The target was an MBL fold hydrolase from an unclassified Ascovirus.

Target sequence: MTTPIVNNDKYPMREISIDYGVDGNFTIYNLDPNNKVLKFVGVFKGARAEEMVKYNVRQVSSGVYMIWWYECRTSNIVHHVENFNTNTVYSTIFDRVNSIMYATKGNITNKILL

Starting antibody Fv (heavy chain H: and light chain L:, each numbered sequentially; unprefixed residues are the target's): VH: EVQLVESGPGLVKPSETLSLTCTVSRFSINYDYWTWIRQPPGKGLEWIGGIYVGLMTFYSSWAKSRVTISVDTSKNQFSLKLSSVTAADTAVYYCARKGLGIYNQPSGIDLWGQGTLVTVSS VL: DIQMTQSPSSLSASVGDRVTITCQSIKSDRNLRVGWYQQKPGKAPKLLIYEADKLQSGVPSRFSGSGSGTDFTLTISSLQPEDFATYYCAGDSLATEPLTFGQGTKVEIK

The predicted pose of the binder on its target:
Amino acid sequence: MTTPIVNNDKYPMREISIDYGVDGNFTIYNLDPNNKVLKFVGVFKGARAEEMVKYNVRQVSSGVYMIWWYECRTSNIVHHVENFNTNTVYSTIFDRVNSIMYATKGNITNKILL
Amino acid sequence: EVQLVESGPGLVKPSETLSLTCTVSRFSINYDYWTWIRQPPGKGLEWIGGIYVGLMTFYSSWAKSRVTISVDTSKNQFSLKLSSVTAADTAVYYCARKGLGIYNQPSGIDLWGQGTLVTVSS
Amino acid sequence: DIQMTQSPSSLSASVGDRVTITCQSIKSDRNLRVGWYQQKPGKAPKLLIYEADKLQSGVPSRFSGSGSGTDFTLTISSLQPEDFATYYCAGDSLATEPLTFGQGTKVEIK
Repeated sequence: MTTPIVNNDKYPMREISIDYGVDGNFTIYNLDPNNKVLKFVGVFKGARAEEMVKYNVRQVSSGVYMIWWYECRTSNIVHHVENFNTNTVYSTIFDRVNSIMYATKGNITNKILL
Repeated sequence: EVQLVESGPGLVKPSETLSLTCTVSRFSINYDYWTWIRQPPGKGLEWIGGIYVGLMTFYSSWAKSRVTISVDTSKNQFSLKLSSVTAADTAVYYCARKGLGIYNQPSGIDLWGQGTLVTVSS
Repeated sequence: DIQMTQSPSSLSASVGDRVTITCQSIKSDRNLRVGWYQQKPGKAPKLLIYEADKLQSGVPSRFSGSGSGTDFTLTISSLQPEDFATYYCAGDSLATEPLTFGQGTKVEIK
């Protein structure tokens, strides 16, 4: 795998919804595909969460994308591996406030192409 | 407590640029969605546009060609410029915050400035 | 931009009456969020209801909101003298962030 200087990959979805079961559920809106701005809205451990972030994306294989961002309000660092062939998401979250790193798996329940 | 105060000239000549600044106290503008709304005398509310600082700026369809919303984070201010004004742009201009809906915070426009009248007249 | 249509444009009611104001979007949008605002003469608007049915802190419980899809309602269960004002609905879409106000409903006390 090369490590290009410029993040030129395009995230393929306008909108996705992810069900993490007991950990929560989220919808991600790709608000500005060119400048790589998204908003997520959902529920995490019973509490509503919504934030707009600048994201990074790389296609790692056909239908499989790595997407990641920093959340200014929560101080979380979030990485997703999103497989649109299997409708699965593997998420890792570094909770900087509590110094906890955890991983979870979700299912894509809705997706809309750009 | 958080306060929003509009400032700028109350009188603007036709064809010139209307320029307003909103000063936000006791709260950083980096964390919410900041917006401009206007109300012509005797008429309803009209959204102009808003900004999520450092990320995106949004405009109503009529505003896209004439409006610029900008930010000065060092002064904790955001600003409105409306070019090529006519008498139809005479209105009370409000700056406001749209909350993000986290915990008990509403996802609506929960903080408003007092408004400032801008009259477009020769 | 979203279009929001309010009805009625004005109404008169007596103290104690149940008052209902409606707001309709032209298109169904599953991402639509609707808020209700009260404005008294010479004052800035005040948020009453957000996300269709959630009561803003400090707002009396006689105010309630309902609706989904294209049709939304603000209800004042027992009108009080201080409720004489103009009421606006506003819609935004989570996907695009535009905001649009309805035309307003003036509530006059008989």

All structures and mutation effects were inferred from computational predictions, not measured.

## Trial 1: H:Tyr31

The first mutation put asparagine in place of H:Tyr31, a CDR-H1 residue with a backbone hydrogen bond to Arg73. The variant's predicted hold on the target was stronger, and it became the working design. Asparagine kept the bond and also packed on Cys72, while H:Leu55 reached Val37. The smaller side chain may have fitted this target loop better.

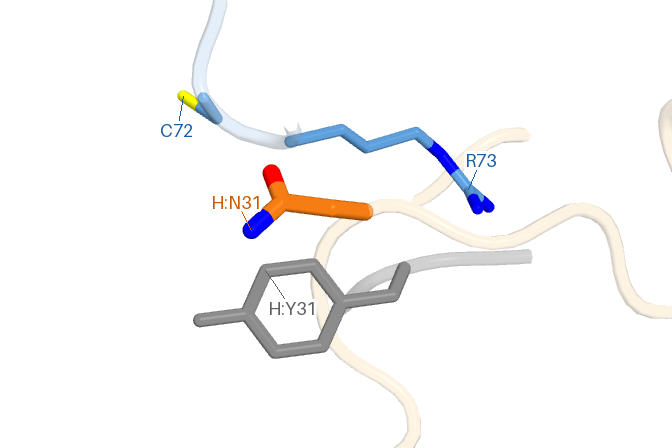
Asparagine in place of H:Tyr31 near Cys72 and Arg73, with the old side chain gray, the new one orange and target residues blue. In every panel, a dashed line is a polar contact in that particular model; the discussion ignores those that don't recur across predictions.

## Trial 2: L:Leu94

Phenylalanine was tried in place of L:Leu94, which lay against Tyr29, Lys39 and Val41 and made a backbone hydrogen bond to Lys39. The mutation was predicted to be highly unfavorable for binding and was discarded. No reliable binding arrangement emerged. A rigid ring was perhaps too bulky for this strand surface.

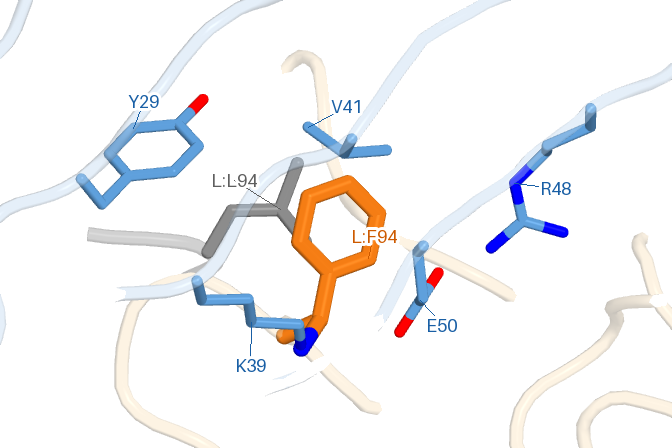
Phenylalanine in place of L:Leu94, with Tyr29, Lys39 and Val41.

## Trial 3: H:Ile102

Leucine was introduced in place of H:Ile102, a CDR-H3 residue touching Ala49, Glu50 and Arg73. The variant was expected to bind about as tightly as the working design and was not retained. Leucine contacted Ala49 and Arg73 but not Glu50; H:Tyr103 gained Thr74 and H:Leu55 lost Val37. These changes may have offset one another.

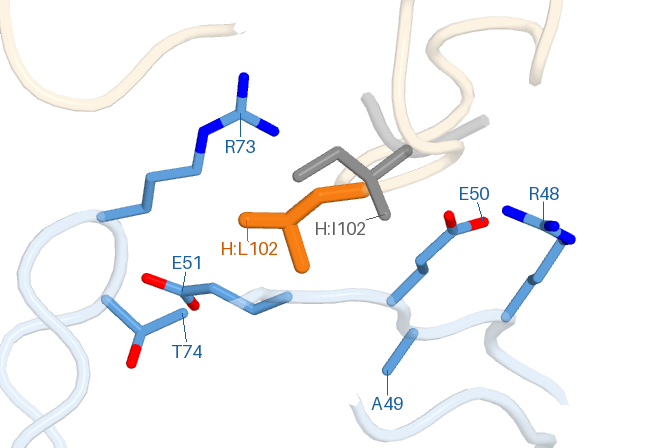
Leucine in place of H:Ile102, with Ala49, Glu50, Arg73 and Thr74.

## Trial 4: L:Glu51

This trial put asparagine in place of L:Glu51, the CDR-L2 salt-bridge partner of Arg48. Following the mutation, the modelled complex was much less stable, so glutamate stayed. The antibody could not be placed with confidence. A shorter, neutral amide cannot form a salt bridge, which suggested that the charge pair was an anchor.

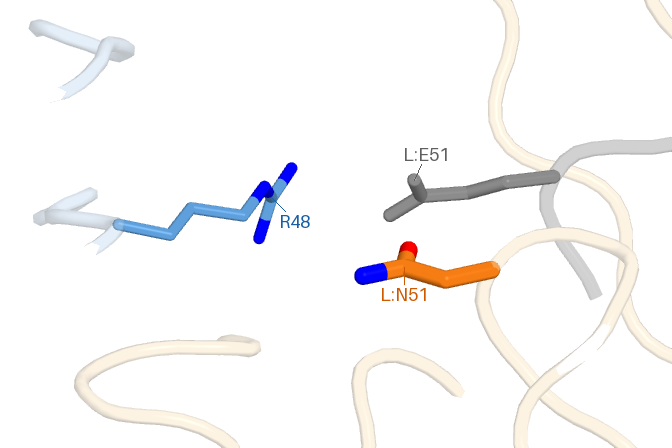
Asparagine in place of L:Glu51, with Arg48.

## Trial 5: H:Tyr52

Aspartate was tested in place of H:Tyr52, which rested on Met52 from CDR-H2. The binder was predicted to hold the target far more loosely than the working design did, and the mutation was dropped. Its position on the target became uncertain. A small, charged group was probably a poor substitute for a ring against nonpolar methionine.

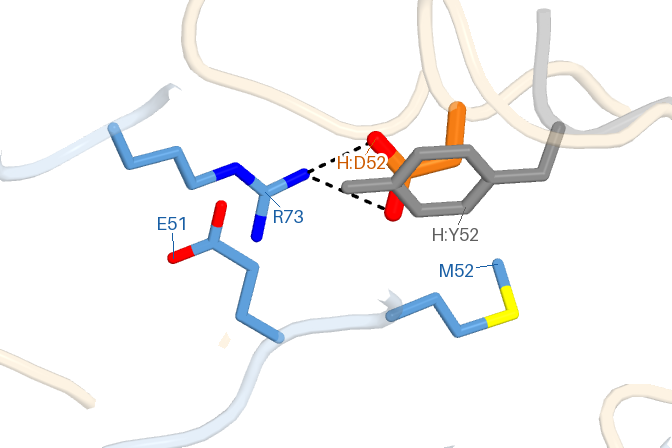
Aspartate in place of H:Tyr52, with Glu51, Met52 and Arg73.

## Trial 6: H:Gly101

Alanine was put in place of H:Gly101, whose backbone hydrogen-bonded to Arg48. Against the working design, the computed result was far better, and alanine was carried forward.

Alanine packed on Glu50 and formed backbone-to-backbone hydrogen bonds with Ala49 and Glu50. H:Tyr103 paired likewise with Arg48, and H:Leu100 reached Glu50, although H:Ile102 lost Ala49 and Glu50. The methyl group probably restricted the loop to a shape that could pair with the target strand without crowding it.

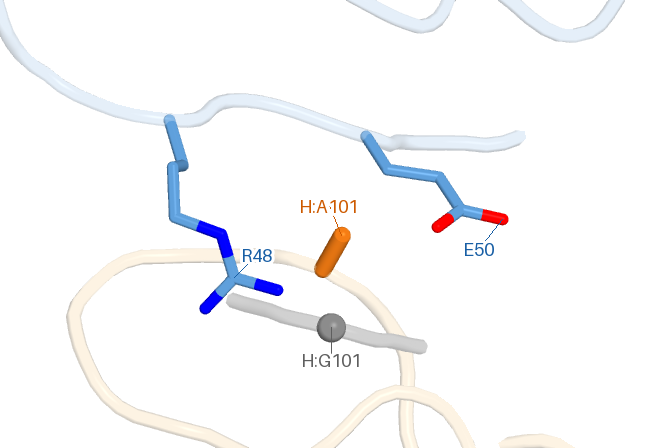
Alanine in place of H:Gly101, with Arg48 and Glu50.

## Trial 7: L:Asn31

Phenylalanine was examined in place of L:Asn31, a CDR-L1 residue that hydrogen-bonded to Tyr29 and packed against it. The variant's predicted hold was much weaker, and asparagine was kept. The ring contacted Thr27 and Val41 instead, and hydrogen bonds were lost from H:Asn31 to Arg73 and from H:Tyr103 and H:Gln105 to Arg48. Exchanging the amide for a bulky ring apparently shifted the whole antibody.

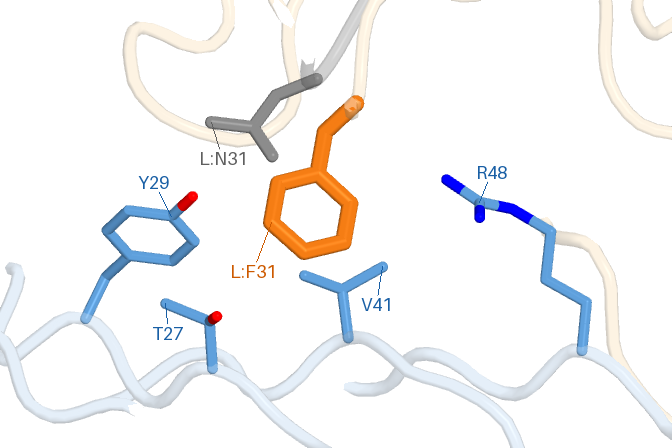
Phenylalanine in place of L:Asn31, with Thr27, Tyr29, Val41 and Arg48, and the old binder overlaid on the new pose.

## Trial 8: L:Ala95

This mutation put valine in place of L:Ala95, which touched Tyr29 from CDR-L3. It was predicted to be unfavorable for binding and was rejected. Valine still met Tyr29, but H:Tyr103 and H:Gln105 lost hydrogen bonds to Arg48. The local contacts did not explain the result, though the branched side chain may have nudged the antibody.

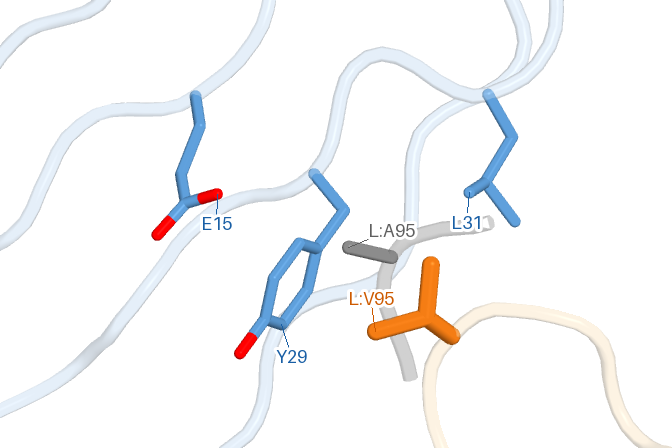
Valine in place of L:Ala95, with Glu15, Tyr29 and Leu31.

## Trial 9: H:Ala101

Aspartate was tried in place of H:Ala101, which packed on Glu50 and paired with the backbone of Ala49 and Glu50. The variant was expected to bind much more weakly than the working design and was set aside.

Aspartate formed a salt bridge with Arg48 and stayed paired with Glu50, but lost Ala49. H:Tyr103 and H:Gln105 lost hydrogen bonds to Arg48, which now lay near the like-charged L:Lys54. The salt bridge apparently could not repay the disturbed backbone bonding, and nearby Glu50 may have repelled the acid.

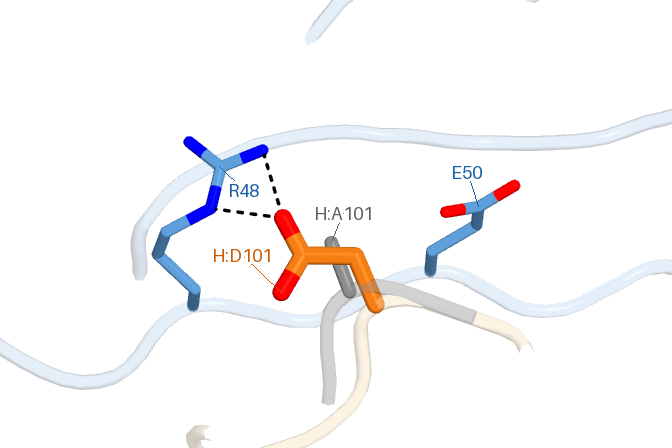
Aspartate in place of H:Ala101, with Arg48 and Glu50.

## Trial 10: L:Tyr50

Asparagine was introduced in place of L:Tyr50, a framework residue that only grazed Arg48. The modelled complex was less stable, so tyrosine remained. Asparagine made no consistent target contact, H:Ala101 no longer packed on Glu50, and H:Tyr103 and H:Gln105 lost hydrogen bonds to Arg48. The ring may have helped indirectly, by supporting CDR-H3.

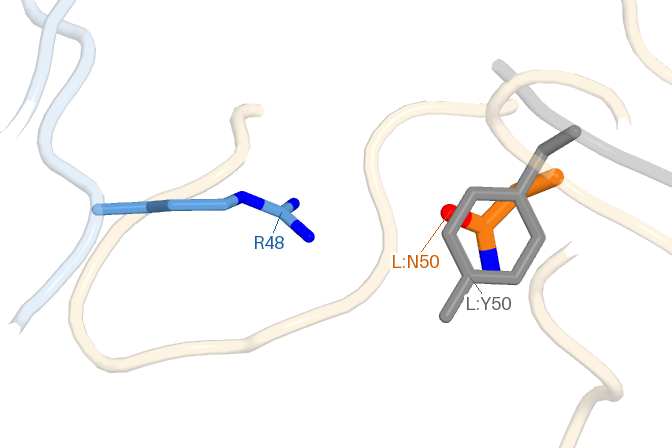
Asparagine in place of L:Tyr50, with Arg48.

## Trial 11: H:Ala101

Isoleucine was tested in place of H:Ala101, the backbone partner of Ala49 and Glu50. The binder was predicted to hold on more loosely than the working design, which kept alanine. Isoleucine packed on Arg48 and stayed paired with Glu50, but not Ala49. As with aspartate, H:Tyr103 and H:Gln105 lost hydrogen bonds to Arg48, suggesting that size mattered even without charge.

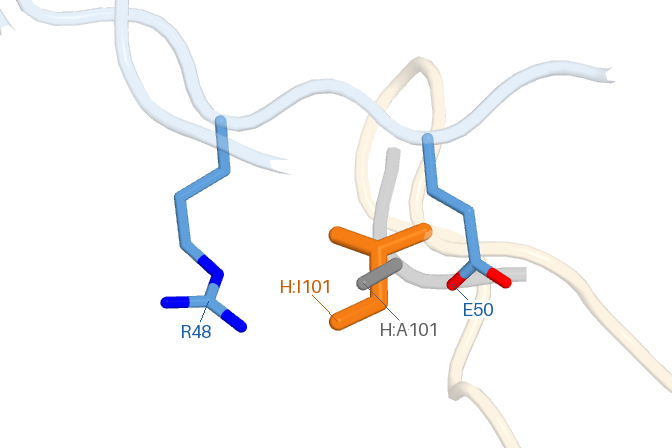
Isoleucine in place of H:Ala101, with Arg48 and Glu50.

## Trial 12: H:Ala101

Arginine was put in place of H:Ala101, whose methyl group lay against Glu50. The computed result was worse than for the working design, and the mutation was not adopted. Arginine packed on Glu50 and the like-charged Arg48, while the Ala49 pairing and the same hydrogen bonds to Arg48 disappeared. Acidic, nonpolar and basic replacements had thus caused similar losses, pointing to limited room.

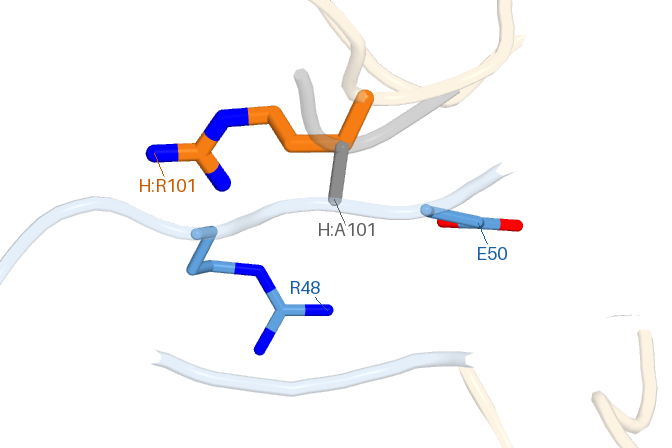
Arginine in place of H:Ala101, with Arg48 and Glu50.

## Trial 13: H:Ile102

Leucine was tried again in place of H:Ile102, which now followed alanine and touched only Arg73. The variant's predicted hold was stronger, and it became the working design. Leucine packed on Ala49 as well as Arg73, and H:Gln105 gained a hydrogen bond to Arg73. Since this mutation had been neutral beside glycine, its benefit probably depended on the loop shape set by H:Ala101.

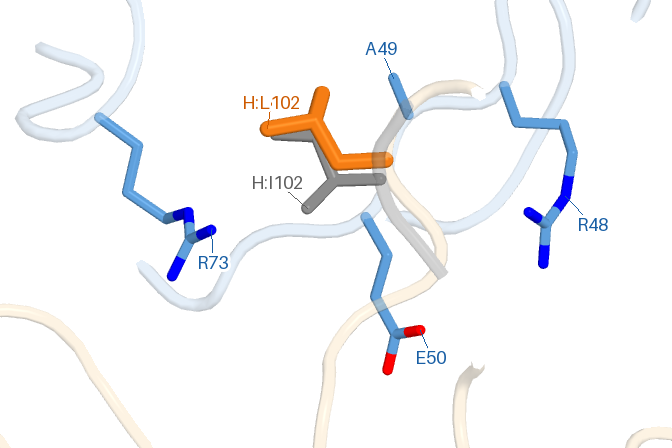
Leucine in place of H:Ile102, with Arg48, Ala49, Glu50 and Arg73.

## Trial 14: H:Asn104

This trial put glycine in place of H:Asn104, a CDR-H3 residue in marginal contact with Arg48. The mutation was predicted to be unfavorable for binding and was discarded. Glycine was similarly peripheral. H:Tyr52 gained a hydrogen bond to Glu51, but H:Ala101 lost its Ala49 pairing and Glu50 packing, and H:Tyr103 lost a hydrogen bond to Arg48. Added flexibility probably loosened the loop.

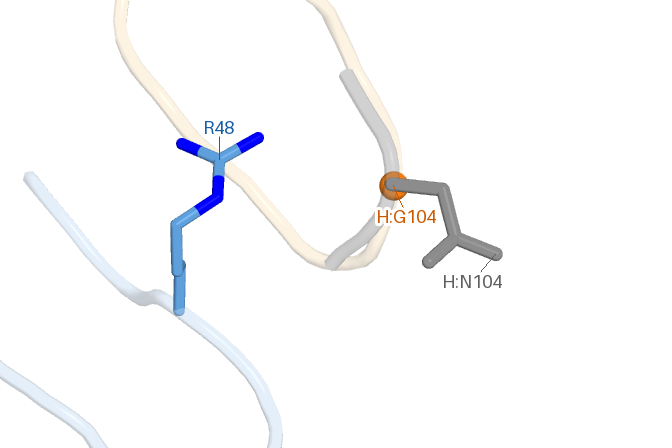
Glycine in place of H:Asn104, with Arg48.

## The resulting design

The best design carried asparagine in place of H:Tyr31, alanine in place of H:Gly101 and leucine in place of H:Ile102. It was predicted to bind far better than the starting antibody, with a confidently modelled interface.

Final sequence: VH: EVQLVESGPGLVKPSETLSLTCTVSRFSINNDYWTWIRQPPGKGLEWIGGIYVGLMTFYSSWAKSRVTISVDTSKNQFSLKLSSVTAADTAVYYCARKGLALYNQPSGIDLWGQGTLVTVSS VL: DIQMTQSPSSLSASVGDRVTITCQSIKSDRNLRVGWYQQKPGKAPKLLIYEADKLQSGVPSRFSGSGSGTDFTLTISSLQPEDFATYYCAGDSLATEPLTFGQGTKVEIK

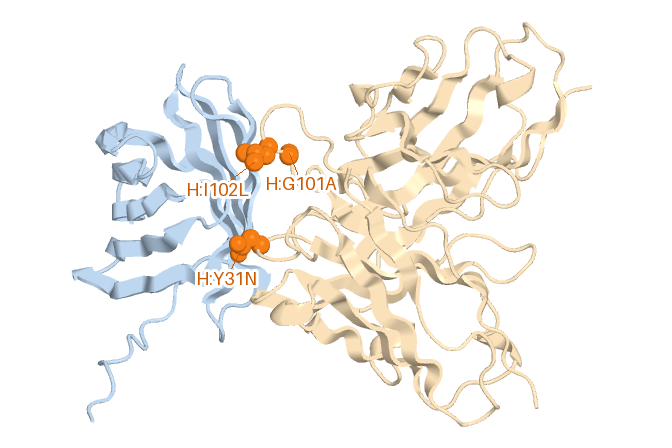
The final complex, with the target pale blue, the binder pale orange and the changed side chains as orange spheres.

## What the predictions favored

The predictions favored a CDR-H3 paired with the target strand from Arg48 to Glu50. This called for alanine at H:101, rather than glycine or anything larger, with leucine beside it at H:102. Around Cys72 and Arg73, asparagine was preferred to tyrosine at H:31, next to the untested H:Asp32 salt bridge.

Elsewhere, the favored residues were an acid at L:51 for Arg48, an aromatic ring at H:52 for Met52, and compact side chains around Tyr29: asparagine at L:31, leucine at L:94 and alanine at L:95. Nonpolar packing by H:Leu55, H:Met56 and H:Phe58, and the salt bridges from L:Arg30 to Glu15 and L:Glu97 to Lys39, persisted but were not tested.

The predictions argued against adding bulk near Tyr29, placing an acid against Met52, neutralizing L:Glu51, or trimming L:Tyr50 and H:Asn104, which mattered despite scarcely touching the target.